An aspartate on one of the target's helices stood out at this site, because the starting antibody wrapped a heavy-chain loop around it. The target was a predicted PIN-domain nuclease from Dyadobacter, a potential toxin-antitoxin component, and the binder was an antibody Fv. All structures here were modelled, and every effect on binding came from a calculation rather than an experiment.

Target sequence: MKLLFDENISYRIVKKLKSSFPDSIHVSHTPLQYASRDRYIWEYAKNKGYIIVTFDEDFKDLADLLSFPPKVILLKTGNCSTNAVARLLLNTLTEITTFNNSGVYGLMEIS

Starting Fv: VH: EVQLLESGGGLVQPGGSLRLSCAASGLDFSKYTMTWVRQAPGKGLEWVSGITSKTRKTYYADSVKGRFTISRDNSKNTLYLQMNSLRAEDTAVYYCAKAQPGTLFLEYWGQGTLVTVSS VL: DIQMTQSPSSLSASVGDRVTITCRSSQGIFDNLAWYQQKPEKAPQSLIYAASNLHSGVPSRFSGSGSGTDFTLTISNLQPEDFATYYCQQIFIVPSTFGGGTKVEIK

This is the structural model for those sequences.
């Protein structure tokens, strides 16, 4: 499974997660502009098979409007460090794997 | 059989208010994004407003933002459009439409209700 | 907002003709385009979604193509009931804007 991290998460998270999520990227490594409109990030993730990881509640509205793919992991933690985000994702790896394989759920909220 | 039936149109003076309703049947209304589209006499289609199913997020065209309010009552299978501060350019047939699941494509349309804004 | 430009604004054709209507978006929308048919004094009818997929019950003489910014609706073997106004709509972002319409008239 491949994760796409939006602009509000540090690009350094990709390296921290290399062993568990080796094909993951940050939006800065896409052809999209760093501050690209959420709809273009959505379409990129859909076409390339990424799960979007974000703090941005607007992706919850997009998931309601457009369904999945792509699937969305919404971080409900508030402000936290890159290390805290990485640890949270690693600690929920089993649940994320189940989510990735689901044909029913397109949005996962982690708090 | 999906059916959408608009009501509440009529003649109103500029600056006035009007509330449109759209009664839906033959579908699980609560699952779908709903939309208002209007058409001024002799003119093309204009997207007016939309409301999502789960989050109830609302969207408006710039031409109506701040004056129109979309809402839904899922227990009554009814979509609403509250129109305030009406202007002559709001004169149109107003259509209720249902989006296809997972897209913005307007899959089913009502027959429309006429709103005339005139002195 | 994404502007949608339709051409021509009108055309005249005979029964049996092949007609082509074009729609251009002001920015890339991938395949997120729909087509609708409207007859005088009637509500619009849904024809095509995602640029090329026929909506249920639409005759196979209708076809859509294109991606990115340039899209085409083709009606082969035009029938009397096909004389109508046709609208494109971008279904990519809200506000989900329409083209100006193309009136297909009998000649």
């Amino acid at each position: 499974m491949k994760l796409l991290f939006d602009e509000n998460i540090s690009y350094r998270i990709v390296k921290k997660l290399k062993s568990s999520f080796p094909d993951s990227i940050h939006v800065s490594h896409t052809p999209l502009q760093y501050a690209s409109r959420d709809r273009y990030i959505w379409e990129y993730a859909k076409n390339k098979g990424y799960i979007i990881v974000t703090f941005d509640e607007d992706f919850k509205d997009l998931a309601d409007l457009l369904s999945f793919p792509p699937k969305v992991i919404l971080l409900k933690t508030g402000n936290c460090s890159t290390n805290a985000v990485a640890r949270l994702l690693l600690n929920t790896l089993t649940e994320i794997t189940t989510f990735n394989n689901s044909g029913v759920y397109g949005l996962m909220e982690i708090s | 059989e999906v059916q959408l039936l608009e009501s509440g149109g009529g003649l109103v003076q500029p600056g006035g208010s009007l509330r449109l309703s759209c009664a839906a049947s033959g579908l699980d209304f609560s699952k779908y994004t709903m939309t208002w589209v209007r058409q001024a006499p002799g003119k093309g289609l204009e997207w007016v407003s939309g409301i999502t199913s789960k989050t109830r997020k609302t969207y408006y065209a710039d031409s109506v933002k701040g004056r129109f309010t979309i809402s839904r009552d899922n227990s009554k299978n009814t979509l609403y459009l509250q129109m305030n501060s009406l202007r002559a350019e709001d004169t149109a047939v107003y259509y209720c439409a249902k989006a296809q699941p997972g897209t913005l494509f307007l899959e089913y349309w009502g027959q429309g209700t006429l709103v005339t804004v005139s002195s | 907002d994404i502007q949608m430009t339709q051409s021509p604004s009108s055309l005249s054709a005979s029964v049996g003709d092949r007609v082509t209507i074009t729609c251009r978006s002001s920015q890339g929308i991938f395949d997120n385009l729909a087509w609708y048919q409207q007859k005088p004094e009637k509500a619009p009818q849904s024809l095509i979604y995602a640029a090329s997929n026929l909506h249920s019950g639409v005759p196979s003489r209708f076809s859509g193509s294109g991606s990115g910014t340039d899209f085409t609706l083709t009606i082969s073997n035009l029938q009397p009931e096909d004389f109508a106004t046709y609208y494109c709509q971008q279904i990519f972002i809200v506000p989900s804007t329409f083209g100006g319409g193309t009136k297909v008239e009998i000649k």

Numbering runs sequentially along each chain. The heavy chain met that aspartate, Asp64, along with target Lys60, Asp61 and Leu65, while the light chain covered target Arg39, Tyr40 and Glu43. Each mutant was compared with the baseline, the best design up to that point.

## Light-chain F30D

Phe30 in CDR-L1 lay against target Tyr40 and Glu43. Replacing it with aspartate was predicted to be strongly deleterious, and the mutant could not be placed reliably on the target. Losing the ring and putting a negative charge beside Glu43 probably both hurt. The starting design stayed the baseline.

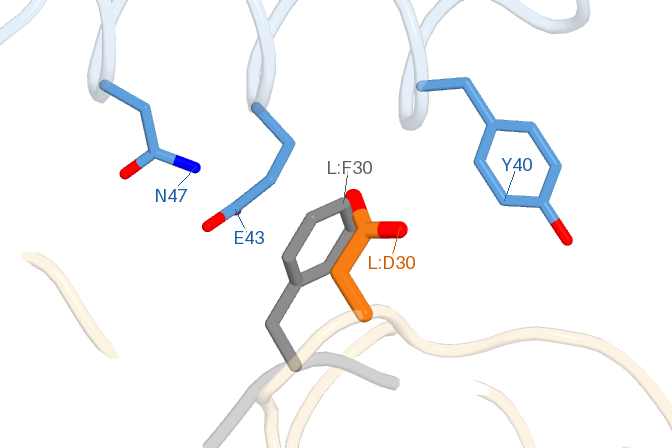
Light-chain F30D near target Tyr40, Glu43 and Asn47, with the old side chain gray, the new one orange and target residues blue. Dashes in these pictures mark polar contacts in a single prediction; a bond that most other predictions lack is treated as absent in the text.

## Heavy-chain T103I, light-chain I93V

Thr103 in CDR-H3 only grazed target Leu65 and Leu66, and Ile93 in CDR-L3 rested on target Arg39. The double mutant underperformed in silico and was dropped. Ile103 grazed just Leu66, and Val93 still met Arg39. Light-chain Asn32 gained a hydrogen bond to Glu43, while light-chain Gly28 lost its backbone bond to Tyr40. Neither mutation could be blamed individually.

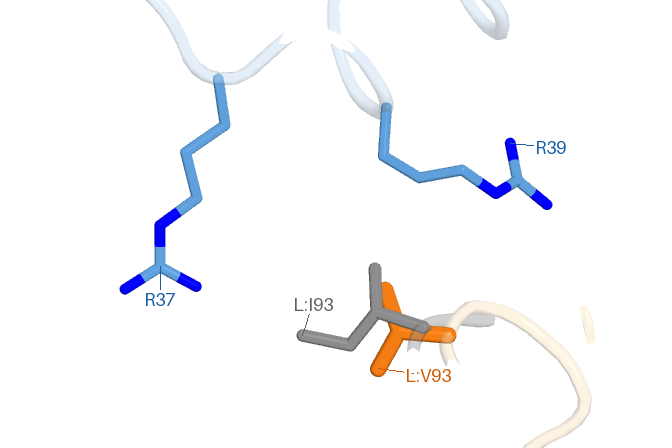
Light-chain I93V with target Arg37 and Arg39.

## Heavy-chain S53A

Ser53 in CDR-H2 hydrogen-bonded to target Asp64. Swapping it for alanine was predicted to be neutral, so the baseline kept serine. Ala53 lost the bond and hardly reached Asp64. That bond was presumably expendable because neighbouring loop residues also held the aspartate.

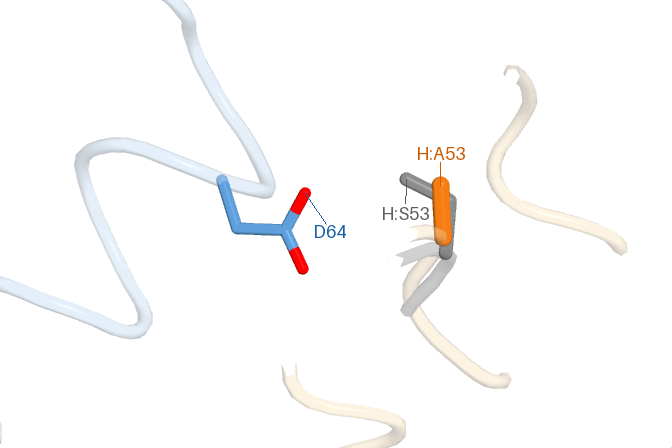
Heavy-chain S53A beside target Asp64.

## Light-chain F92D

Phe92 in CDR-L3 leaned on target Arg39 and Tyr40, and its backbone hydrogen-bonded to Arg39. With aspartate there, computed binding went down, and the mutation was discarded.

Asp92 kept the backbone bond and formed salt bridges with target Arg37 and Arg39, but the ring's packing was gone and the antibody shifted. The heavy chain gained bonds to the backbone of Leu65 and Leu66 while giving up some contacts with Lys60 and Asp64. Complementary charge apparently could not fully replace the ring.

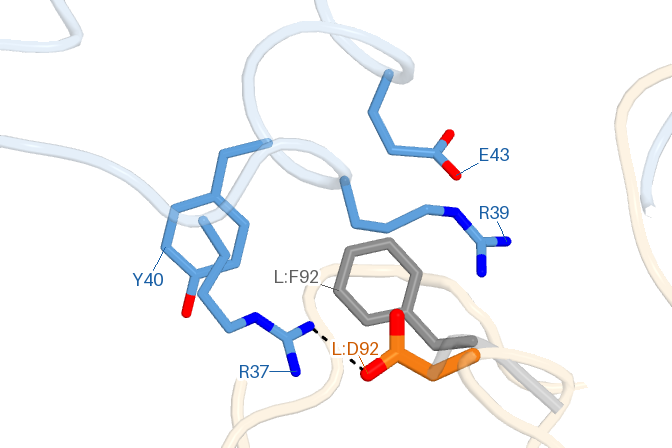
Light-chain F92D among target Arg37, Arg39, Tyr40 and Glu43.

## Heavy-chain K57R, light-chain F92H

Lys57 in CDR-H2 touched target Asp61, and Phe92 covered Arg39 and Tyr40. This pair underperformed badly in silico, yielded no trustworthy complex and was set aside. Histidine's smaller, more polar ring may have been a poor substitute for phenylalanine, but the arginine could also have contributed.

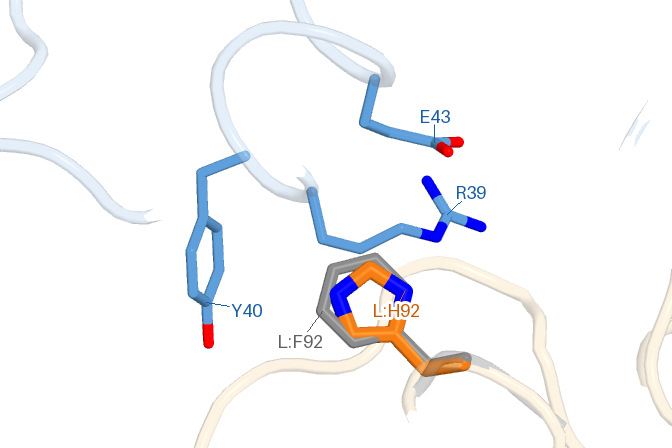
Light-chain F92H, laid onto the earlier design's pose, with target Arg39, Tyr40 and Glu43.

## Heavy-chain T52I and L104I

Thr52 in CDR-H2 hydrogen-bonded to target Asp64, and both it and Leu104 in CDR-H3 contacted target Leu65. Computed binding fell sharply with the two isoleucines, and neither was kept. The model found no dependable binding position. Ile52 lacked a hydroxyl for Asp64 and Ile104 moved a branch point next to Leu65, so either might have disturbed the fit.

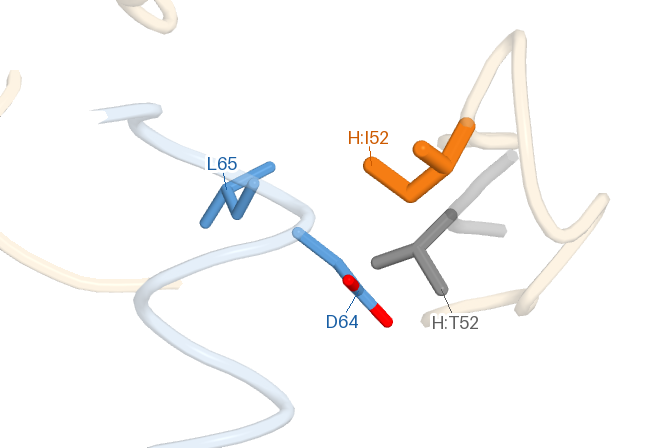
Heavy-chain T52I beside target Asp64 and Leu65.

## Heavy-chain S53F, light-chain F92I

Ser53 supplied a hydrogen bond to target Asp64, and Phe92 sat against target Arg39 and Tyr40. The combination was predicted to be highly deleterious, leaving the baseline unchanged.

Phe53 scarcely met Asp64, whereas Ile92 kept the old contacts and added Glu43. Heavy-chain Lys57 gained a salt bridge to Asp61, but heavy-chain Thr55 lost its hydrogen bond to that residue and its contact with Lys60. Bulk at 53, the missing ring at 92, or both may have been responsible.

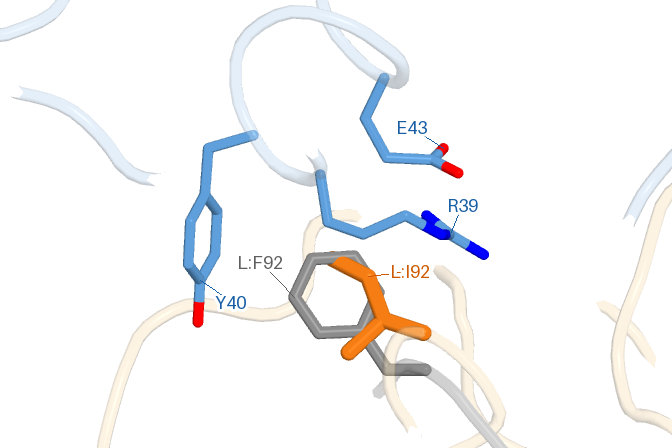
Light-chain F92I with target Arg39, Tyr40 and Glu43.

## Heavy-chain T33Y and K54F

Thr33 in CDR-H1 touched target Leu65, while Lys54 in CDR-H2 lay along target Asp64 and bonded to it through the backbone. This mutant outperformed the baseline in silico and replaced it.

Tyr33 and Phe54 kept those contacts, heavy-chain Thr52 closed onto Asp64, and heavy-chain Ser53 added a backbone bond to it. Tyrosine may have covered Leu65 better, and phenylalanine removed a positive charge near target Lys60, but their contributions could not be separated.

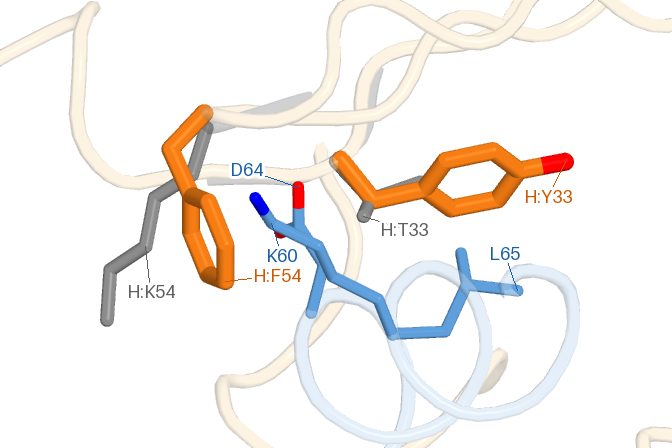
Heavy-chain K54F and T33Y with target Lys60, Asp64 and Leu65.

## Light-chain F92L

Phe92 still rested on target Arg39 and Tyr40. Leucine sent computed binding far down and was not adopted. Leu92 touched the same residues and kept the backbone bond, so the contacts did not explain the drop. A flat phenyl ring plausibly suited the arginine and tyrosine better than any replacement tried, with aspartate's salt bridges offering partial compensation.

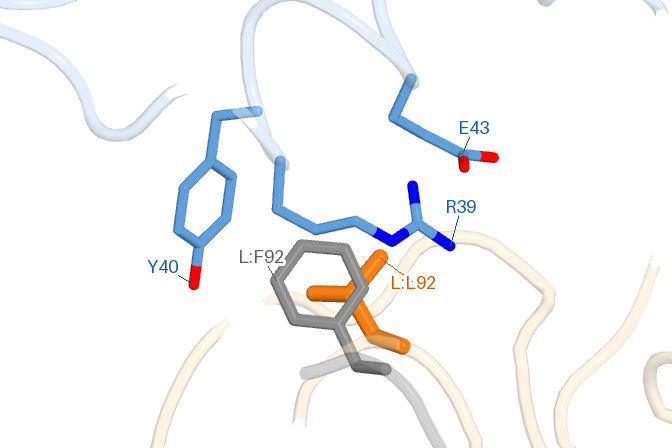
Light-chain F92L with target Arg39, Tyr40 and Glu43.

## Heavy-chain G102S

Gly102 in CDR-H3 brushed target Leu65, Leu66 and Ser67. Serine was predicted to be deleterious, so glycine stayed. Ser102 brushed only Leu66, although heavy-chain Lys57 gained a salt bridge to Asp61 and heavy-chain Leu104 reached Leu66. Those gains did not account for the result; perhaps the loop needed glycine's small size or backbone freedom.

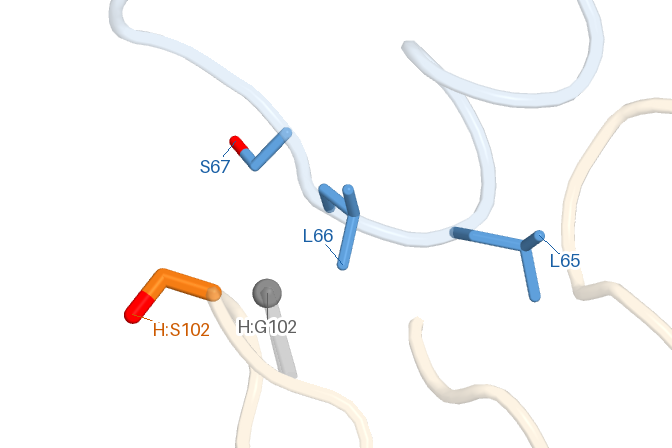
Heavy-chain G102S near target Leu65, Leu66 and Ser67.

## Light-chain N32Y

Asn32 in CDR-L1 made only glancing contact with target Arg39 and Glu43. Tyrosine was predicted to be beneficial and joined the baseline. Tyr32 lay against Glu43 and hydrogen-bonded to both Glu43 and target Lys46. The longer side chain apparently closed a gap, and a hydroxyl that can both donate and accept suited the oppositely charged pair.

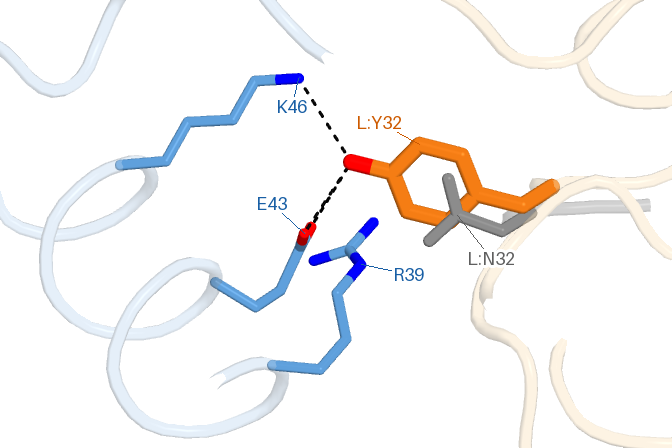
Light-chain N32Y with target Arg39, Glu43 and Lys46.

## Light-chain Y32R

Tyr32 now linked target Glu43 and Lys46. Arginine in its place underperformed by a wide margin in silico, and tyrosine was retained. Arg32 formed a salt bridge with Glu43, but it also sat close to target Arg39 and Lys46. Repulsion from those neighbours, together with the loss of tyrosine's contacts, likely outweighed the attraction.

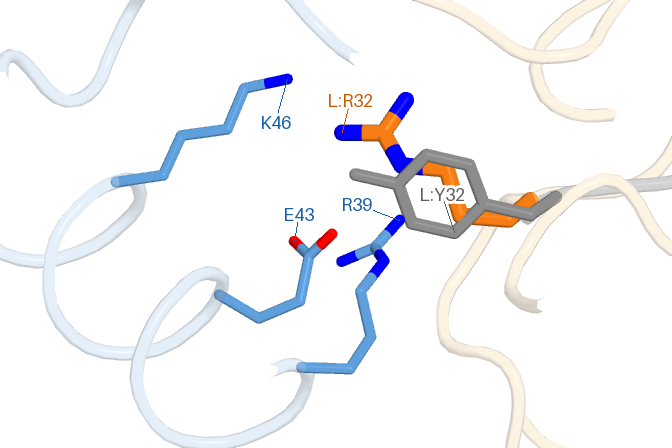
Light-chain Y32R with target Arg39, Glu43 and Lys46.

## Heavy-chain Y33F and F54D

Tyr33 covered target Leu65, while Phe54 touched target Lys60 and Asp64 and made a backbone bond to the latter. Computed binding dropped steeply, and the pair was rejected.

Phe33 still met Leu65, but Asp54 put a negative charge beside Asp64, which lost its bonds to the backbone at heavy-chain 53 and 54 and to Thr52. Repulsion was the likelier cause, though a cost from removing the tyrosine hydroxyl could not be excluded.

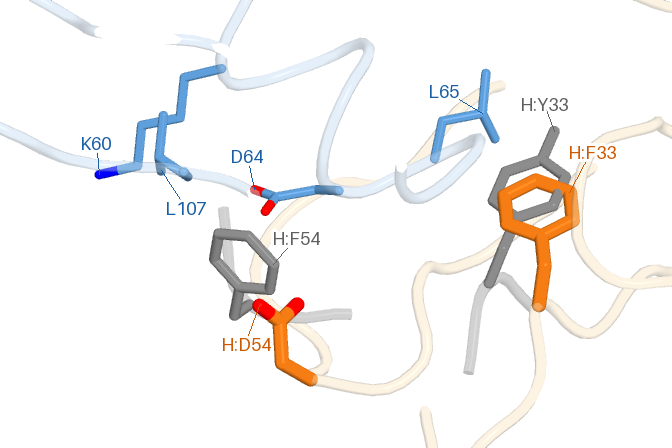
Heavy-chain F54D and Y33F with target Lys60, Asp64, Leu65 and Leu107.

## Heavy-chain Y33L

Tyr33's partner was target Leu65. Changing it alone to leucine was predicted to be severely deleterious, so the baseline stood. Leu33 still touched Leu65, but heavy-chain Ser53 lost its backbone bond to Asp64, and heavy-chain Phe54 and Thr55 came away from Lys60. Heavy-chain Lys57 gained a salt bridge to Asp61. The tyrosine may have helped seat CDR-H2 in this design.

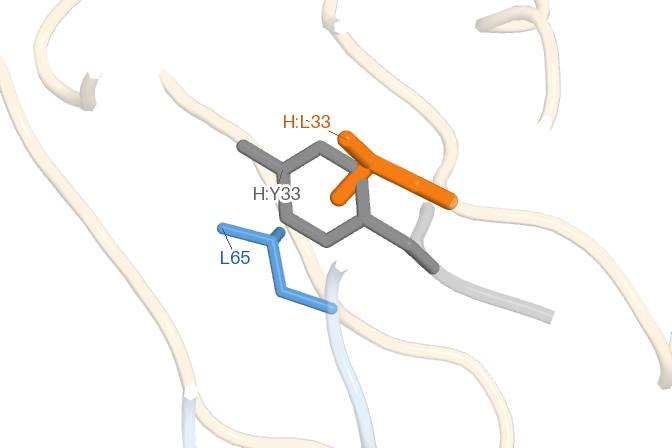
Heavy-chain Y33L beside target Leu65.

## Light-chain H55Q

His55 in CDR-L2 had no lasting contact with the target. Computed binding was essentially unchanged with glutamine, and the mutation was not carried forward. Gln55 made no stable contact either, as expected for a position outside the interface.

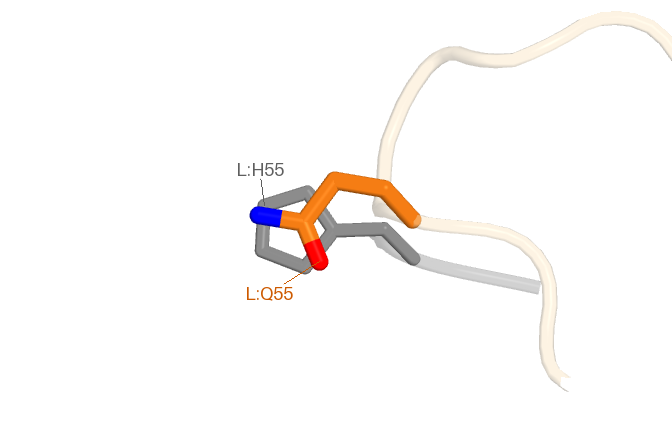
Light-chain H55Q, with no target residue close enough to be drawn.

## Heavy-chain K57R and L104E

Lys57 lay against target Asp61, and Leu104 against target Leu65. The mutant fell far below the baseline in silico, gave no credible docked structure and was discarded. A carboxylate facing a hydrophobic leucine was the obvious suspect. However, K57R appeared in both this mutant and an earlier poor one and was never tested alone.

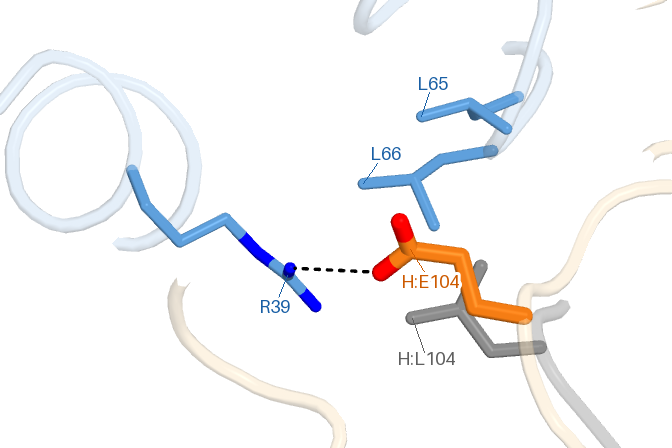
Heavy-chain L104E near target Arg39, Leu65 and Leu66.

## Heavy-chain S53A, light-chain I93E

Ser53 bonded to target Asp64 through both side chain and backbone, and Ile93 rested on target Arg39. Together the mutations were predicted to be beneficial, and both entered the baseline.

Ala53 kept the backbone bond, while Glu93 traded the Arg39 contact for a salt bridge with target Arg37. Light-chain Gln27 also bonded to Arg37, and heavy-chain Phe54 lost touch with Lys60. Since S53A alone had been neutral, glutamate probably supplied the gain, although that test used an earlier baseline.

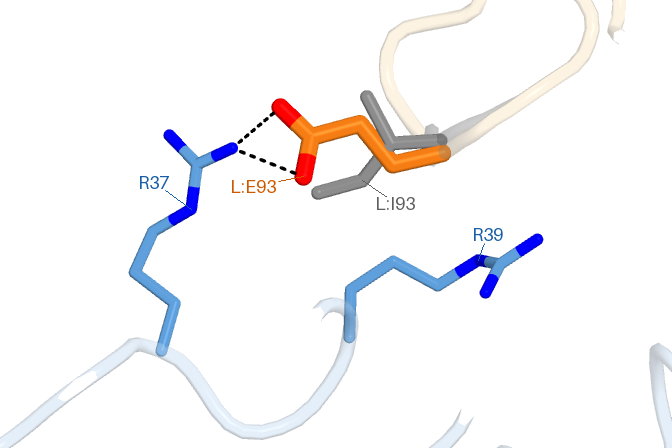
Light-chain I93E with target Arg37 and Arg39.

## The resulting design

The best design carried heavy-chain T33Y, S53A and K54F with light-chain N32Y and I93E. It far outperformed the start in silico, and its interface was modelled with confidence.

Final Fv: VH: EVQLLESGGGLVQPGGSLRLSCAASGLDFSKYYMTWVRQAPGKGLEWVSGITAFTRKTYYADSVKGRFTISRDNSKNTLYLQMNSLRAEDTAVYYCAKAQPGTLFLEYWGQGTLVTVSS VL: DIQMTQSPSSLSASVGDRVTITCRSSQGIFDYLAWYQQKPEKAPQSLIYAASNLHSGVPSRFSGSGSGTDFTLTISNLQPEDFATYYCQQIFEVPSTFGGGTKVEIK

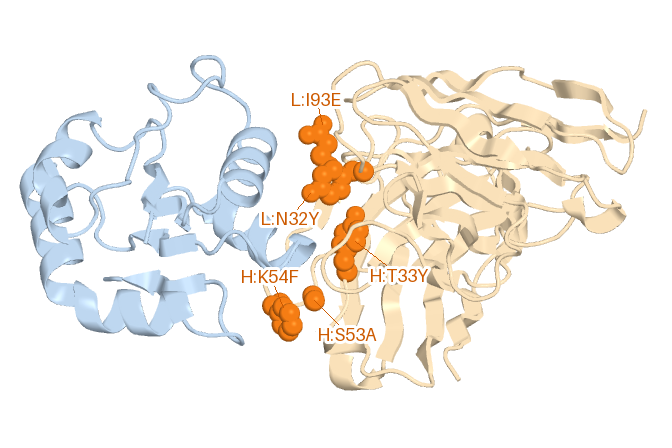
The whole final complex, with the target pale blue, the binder pale orange and side chains that differ from the start as orange spheres.

## What the predictions favored

Around target Asp64, the predictions favored neutral hydrogen-bond donors: the heavy-chain backbone from 53 to 55 and the hydroxyls of Thr52 and Thr55. Alanine sufficed at 53, and phenylalanine fitted at 54. Target Leu65 was best served by uncharged packing from heavy-chain Tyr33, Tyr59 and Leu104, with glycine left at 102.

On the light chain, the predictions favored phenylalanine at 30 and 92 against target Arg39, Tyr40 and Glu43, tyrosine at 32 between Glu43 and Lys46, and probably glutamate at 93 for Arg37.

The changes to avoid were swapping these aromatic rings for leucine or charged residues, placing acids beside Glu43, Asp64 or Leu65, and putting a positive charge between Arg39 and Lys46. A new salt bridge accompanied a predicted gain only when the interface's aromatic residues stayed in place.